The target was the HTH-type transcriptional regulator AdhR.

Target sequence: MLEFEISEVSKITKLKAHTLRYYESIGLIKDIKRNSAGKRIYTEQDLKWLEVINRLRETGMNISKMKEYARLRHMGDDTISERKNMMENHLESINREIKKLLEAKDYVENKIKIYNEMEEKINERGKQI

Starting binder sequence: SEEEREKARAFIKKVIEEALEKLDNGEKLTKKEKKELKKAFKLLKELDDDDDFDPEEALEDLLQ

Structure prediction before any mutation:
């Protein structure tokens, strides 16, 4: 089984080492082993879990909800329905943000059209001189 | 002692969790809250016996 020290995990996950430490301190990451020298040792499963954390945080899941999701996942298969419901609610939140961004995109596109028309009118005036 | 270590862990967990919740909600930390968070990071360094962990750097990075 591959084992990773915190510096390697930091490179792979793009999380700073102090972020990994306080995720552990608040229980978002659990059961990190220590070697005989006292160094943290992460497994491939820990890296997979960290990728899940990164994806959910990147898409706006706050720490409180992440901790609840972590708690349910640690309990195993009895919580699959609850975890599914959390992901469905989170997806709904993501879809709301997508809608907001599409509306913002339309607004900016219209502003660009207006400025293009203004530039063409200015250029026509310059040509008539 | 183990009692002292357990109390330190509880303090660290509470302070960091509260700070992260506020920042997630777009709130700013007060001077008192920043002081407590700095203390929590110093205790985390001591409990981990980690020479490479810099509590000041961690605080600055979190507040950015």
């Amino acid at each position: 089984m591959l084992e990773f020290e915190i510096s390697e995990v930091s490179k792979i996950t793009k999380l700073k080492a102090h972020t990994l430490r306080y995720y552990e301190s608040i229980g978002l990451i659990k059961d990190i082993k220590r070697n005989s020298a006292g160094k943290r040792i992460y497994t491939e499963q820990d890296l997979k879990w960290l990728e899940v954390i990164n994806r959910l945080r990147e898409t706006g899941m706050n720490i409180s909800k992440m901790k609840e999701y972590a708690r349910l996942r640690h309990m195993g298969d009895d919580t699959i329905s609850e975890r599914k419901n959390m992901m469905e609610n989170h997806l709904e939140s993501i879809n709301r943000e997508i809608k907001k961004l599409l509306e913002a995109k339309d607004y900016v596109e219209n502003k660009i059209k207006i400025y293009n028309e203004m530039e063409e009118k200015i250029n026509e005036r310059g040509k008539q001189i | 002692s183990e009692e002292e270590r357990e109390k330190a862990r509880a303090f660290i967990k509470k302070v960091i969790e509260e700070a992260l919740e506020k920042l997630d909600n777009g709130e700013k930390l007060t001077k008192k809250e920043k002081k407590e968070l700095k203390k929590a990071f110093k205790l985390l360094k001591e409990l981990d016996d980690d020479d490479d962990f810099d509590p000041e750097e961690a605080l600055e990075d979190l507040l950015q």

All structures and binding effects described here were predicted by a model, and none was measured in an experiment.

The first trial made the binder mutation E21A, and predicted binding was stronger. The starting binder had no reliable placement on the target, and Ala21, in helix 1, formed no lasting contact, so the contacts did not explain the gain. This variant became the working design.

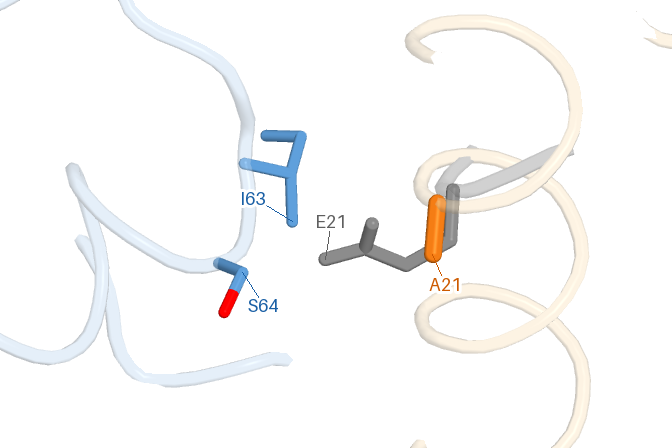
E21A near target Ile63 and Ser64, with the old side chain in gray, the new one in orange and target residues in blue. Throughout, dashed lines are the polar contacts of just the one model drawn; only those that persist from model to model count as bonds in the text.

The second trial combined D24N, F41L and A58I and came out far behind in the prediction. Binder Asp24 had formed a salt bridge with target Arg57 and a hydrogen bond to the backbone of target Ile63, while binder Phe41 and Ala58 had rested against target Tyr22 and His18, respectively. The variant could not be placed reliably. Losing the charge or reshaping either nonpolar contact could have been responsible.

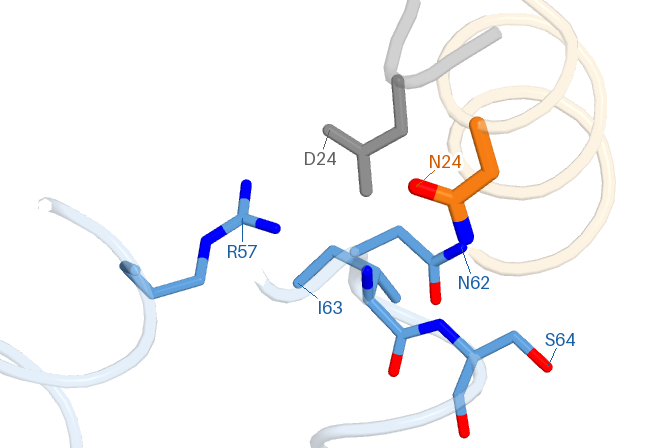
D24N, overlaid on the earlier pose, with target Arg57, Asn62, Ile63 and Ser64.

With D51W, the third trial, predicted binding was much weaker. Asp51, in a binder loop, had lain against target Ile6 and shared a backbone hydrogen bond with target Arg21. No dependable binding mode remained, suggesting that the indole was too bulky for this spot.

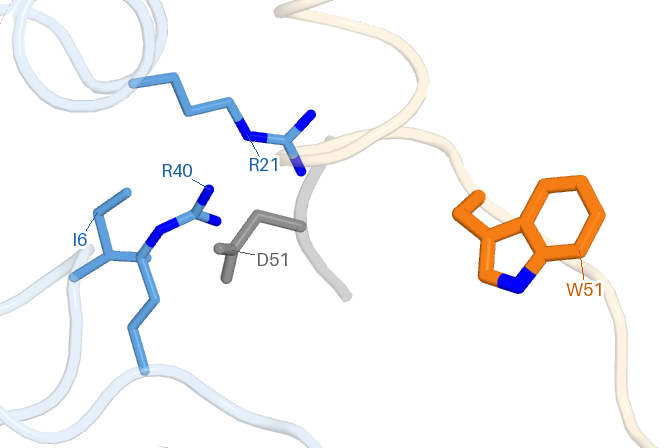
D51W, overlaid on the earlier pose, with target Ile6, Arg21 and Arg40.

The fourth trial, A21E with L44M and D51M, came out ahead in the prediction. The restored Glu21 only grazed the target, and Met44 in helix 2 met target Arg21 and Tyr22 as leucine had. Met51 kept the aspartate's contacts and added target Ser7. A flexible nonpolar chain may have suited target Ile6 better than a carboxylate, although no mutation was isolated. All three entered the working design.

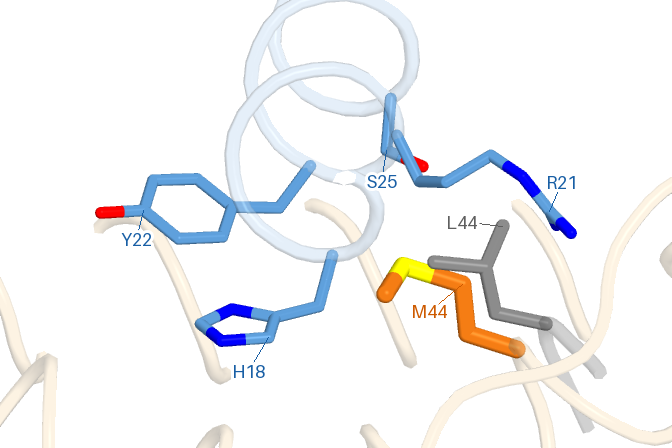
L44M with target His18, Arg21, Tyr22 and Ser25.

I16L, M51V and F53Y strengthened predicted binding in the fifth trial and were carried forward. Leu16 still lay against target Tyr22 and Ile26, and Tyr53 against target His18. Val51 stayed on target Ile6, gave up Ser7 and the backbone hydrogen bond, and settled against target Arg21. Binder Lys13 also ceased to crowd the like-charged target Lys67. Closer packing or reduced repulsion may have helped.

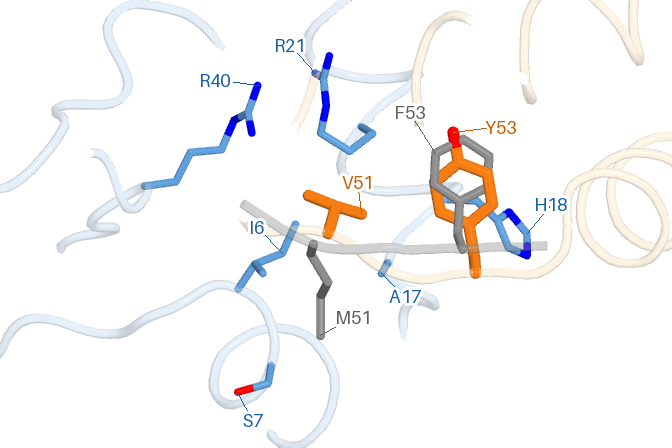
M51V and F53Y with target Ile6, Ser7, Ala17, His18, Arg21 and Arg40.

The sixth trial introduced D61L, which weakened predicted binding. Asp61 in helix 3 had made a salt bridge with target Lys16 and a hydrogen bond with target His18. Leucine could supply neither, and the binder adopted a different pose, with Leu61 against target Lys100, Leu101 and Ala104. The polar pairings had probably helped to orient the binder.

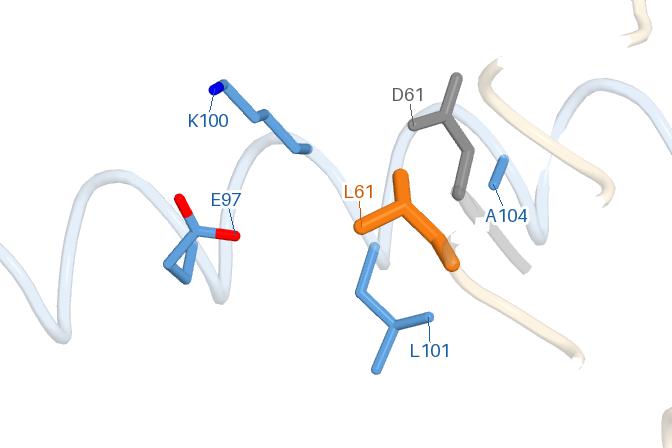
D61L, with the old binder overlaid on the new pose, beside target Glu97, Lys100, Leu101 and Ala104.

In the seventh trial, R9E came out ahead in the prediction. Arg9 in helix 1 had lacked a steady partner, whereas Glu9 formed a salt bridge with target Arg21. Binder Asp48 gained another with target Arg34. The charge reversal apparently suited this basic patch, even though binder Arg5 now lay near both arginines. Glu9 joined the working design.

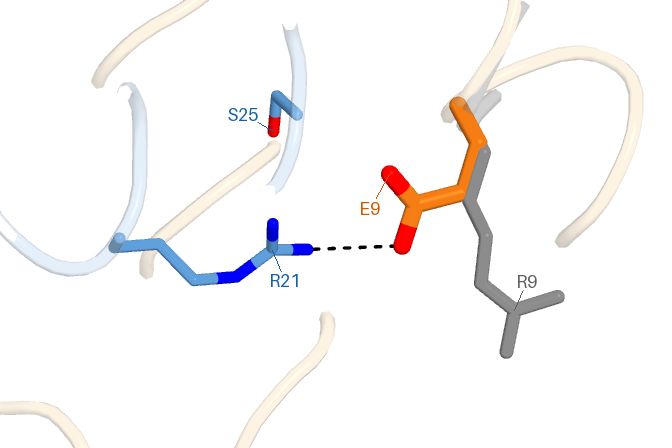
R9E with target Arg21 and Ser25.

Together, E17I, L47F and A58V made predicted binding much weaker in the eighth trial. Ile17 still touched target Ile26 and Lys67 but lost the glutamate's salt bridge to the lysine. Phe47 had no steady contact where leucine had brushed target Arg21, and Val58 remained on target His18. Binder Leu20 also left target Tyr22. The loss could not be assigned to one mutation.

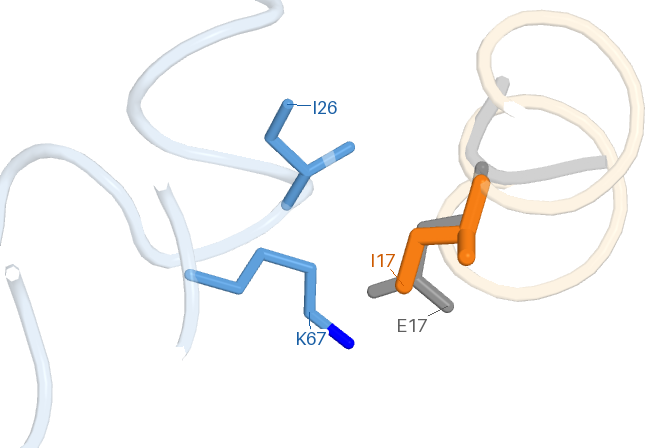
E17I with target Ile26 and Lys67.

The ninth trial made L16I, L20I and M44L and fell behind in the prediction. All three binder positions stayed against target Tyr22, and Ile16 added target Ile26. Elsewhere, however, binder Glu9 lost its bridge to target Arg21, and binder Val51 parted from target Ala17. Small changes of shape in the nonpolar patch may have disturbed contacts beyond it.

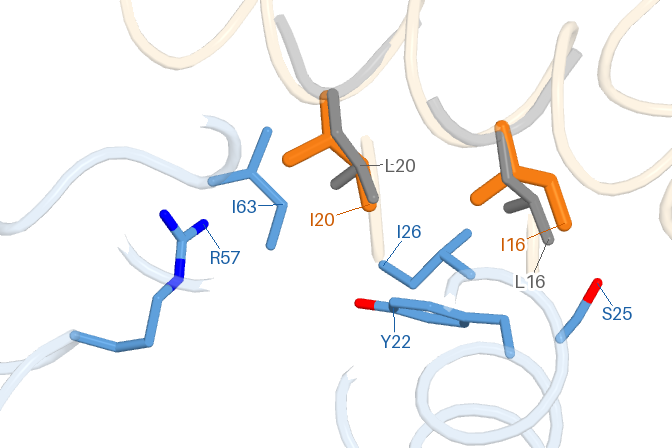
L20I and L16I with target Tyr22, Ser25, Ile26, Arg57 and Ile63.

E9R, E21D and V51D, the tenth trial, came out far behind in the prediction. Arg9 gave up the bridge to target Arg21, Asp21 remained peripheral, and Asp51 lost the valine's packing against target Ile6, Ala17 and Arg21. A new bridge from binder Asp50 to target Arg21 evidently did not compensate. Undoing R9E probably accounted for part of the decline.

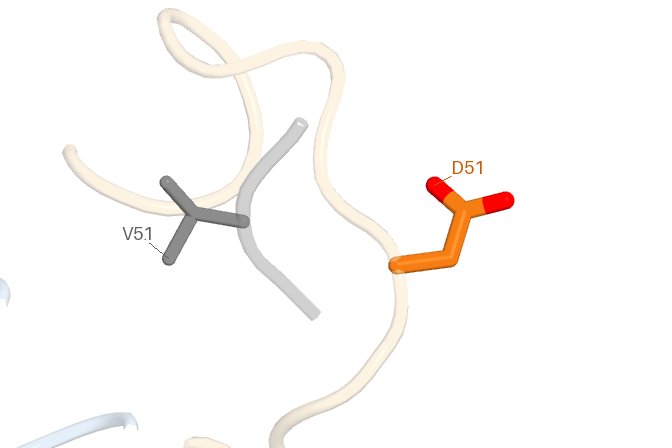
V51D, with the old binder overlaid on the new pose and no target residue near enough to draw.

The eleventh trial combined M44W, Y53T and A58I, and predicted binding was much weaker. Met44 had lain against target Arg21 and Tyr22, while Tyr53 and Ala58 had both touched target His18. The variant found no trustworthy pose. Added bulk at positions 44 and 58, or removal of the ring at 53, could have spoiled the fit.

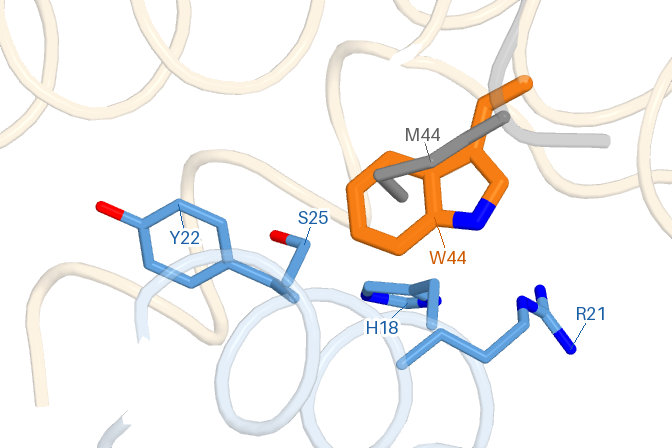
M44W with target His18, Arg21, Tyr22 and Ser25.

R5N, D24E and D48E left the twelfth trial far behind in the prediction. Binder Arg5 had sat near like charges, but Asp24 had bridged to target Arg57, and Asp48 to target Arg21, Arg34 and Arg40. No reliable placement survived. Since both acids kept their charge, side-chain length may have mattered, although an effect of R5N could not be excluded.

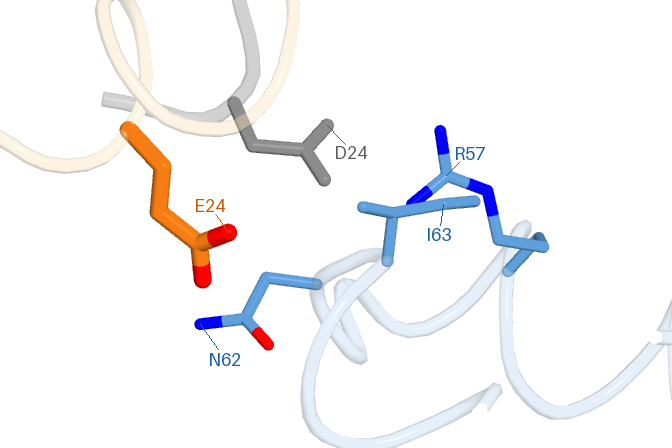
D24E, overlaid on the earlier pose, with target Arg57, Asn62 and Ile63.

The thirteenth trial, E9D with I12M and D50H, gave weaker predicted binding. The shorter Asp9 no longer paired with target Arg21, and Met12, like isoleucine, merely skimmed target Ser25. Asp50 had held target Arg40 through a salt bridge and a hydrogen bond to its backbone. His50 instead bonded to the backbone of target Ala37 and touched Gly38 and Lys39. The lost ion pairs were a plausible cause.

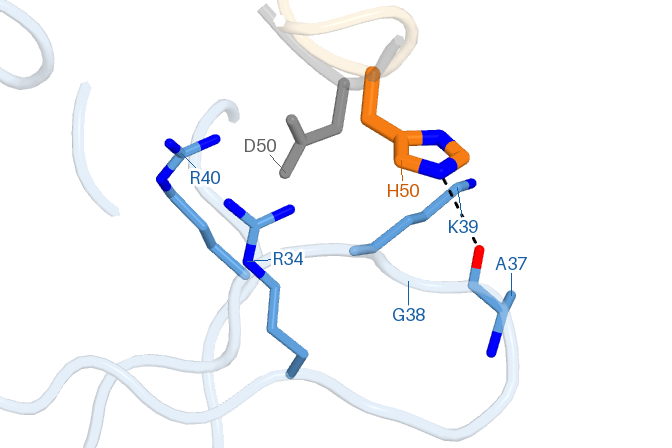
D50H with target Arg34, Ala37, Gly38, Lys39 and Arg40.

V51M alone came out behind in the prediction in the fourteenth trial. Methionine kept the valine's contacts with target Ile6 and Arg21 but exchanged target Ala17 for Arg40. Both side chains being nonpolar, the preference probably reflected valine's compact, branched shape.

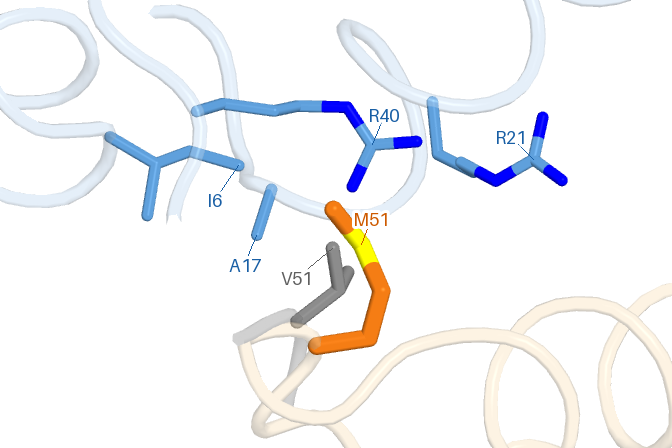
V51M with target Ile6, Ala17, Arg21 and Arg40.

In the fifteenth trial, E17L left predicted binding about the same and was not retained. Leucine preserved the packing against target Ile26 and Lys67 without the salt bridge. That bridge therefore seemed dispensable, and its loss alone was unlikely to explain the eighth trial.

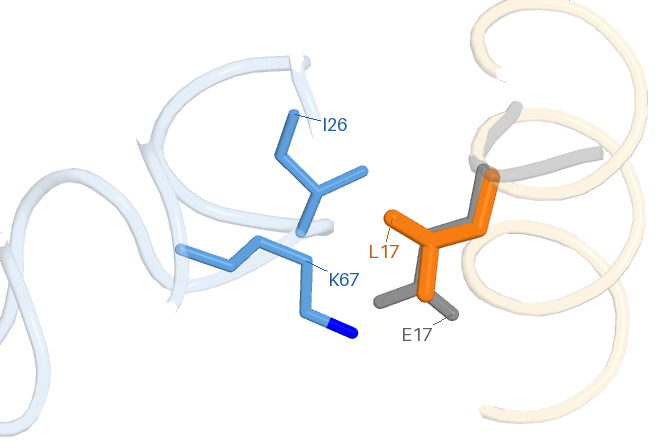
E17L with target Ile26 and Lys67.

The sixteenth trial made D24V, and predicted binding was much weaker. Valine still touched target Asn62 but lost both the bridge to target Arg57 and the hydrogen bond to the backbone of target Ile63. This single mutation pointed to the carboxylate as an anchor, consistent with the setbacks in trials containing D24N and the longer D24E.

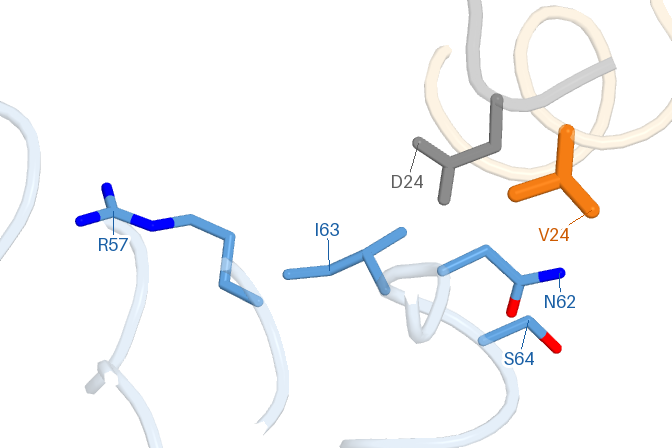
D24V with target Arg57, Asn62, Ile63 and Ser64.

The best design overall was the working design from the seventh trial, carrying R9E, I16L, L44M, D51V and F53Y. It came out far ahead of the start in the prediction, with a confidently modelled interface.

Final binder sequence: SEEEREKAEAFIKKVLEEALEKLDNGEKLTKKEKKELKKAFKLMKELDDDVDYDPEEALEDLLQ

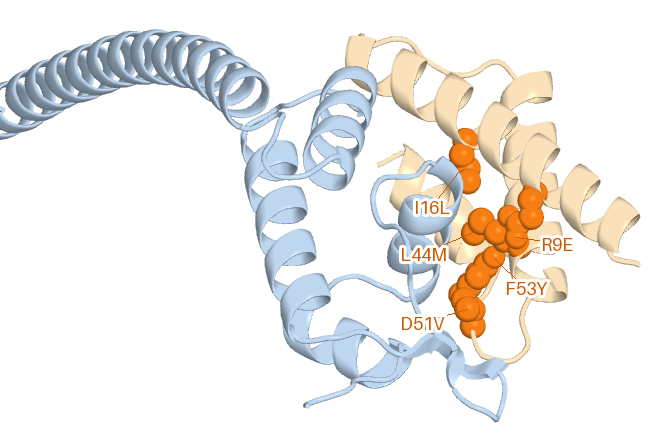
The final complex, with the target in pale blue, the binder in pale orange and side chains that differ from the start as orange spheres.

Against AdhR, the predictions favored a nonpolar patch bordered by well-placed acids. Single mutations supported binder Glu9 opposite target Arg21, Asp24 opposite target Arg57, and Asp61 opposite target Lys16 and His18. Binder Asp48 and Asp50 also engaged target arginines but were changed only in combination. Binder Leu16, Leu20, Phe41, Met44 and Leu62 surrounded target Tyr22, while binder Tyr53 and Ala58 met target His18. Position 51 did best with a compact valine, and position 17 accepted glutamate or leucine. The predictions disfavored arginine at 9, nonpolar replacements at 24 or 61, and tryptophan at 51. On the less certain evidence of combined mutations, they also disfavored enlarging Met44 or Ala58 and altering the length of the bridging acids.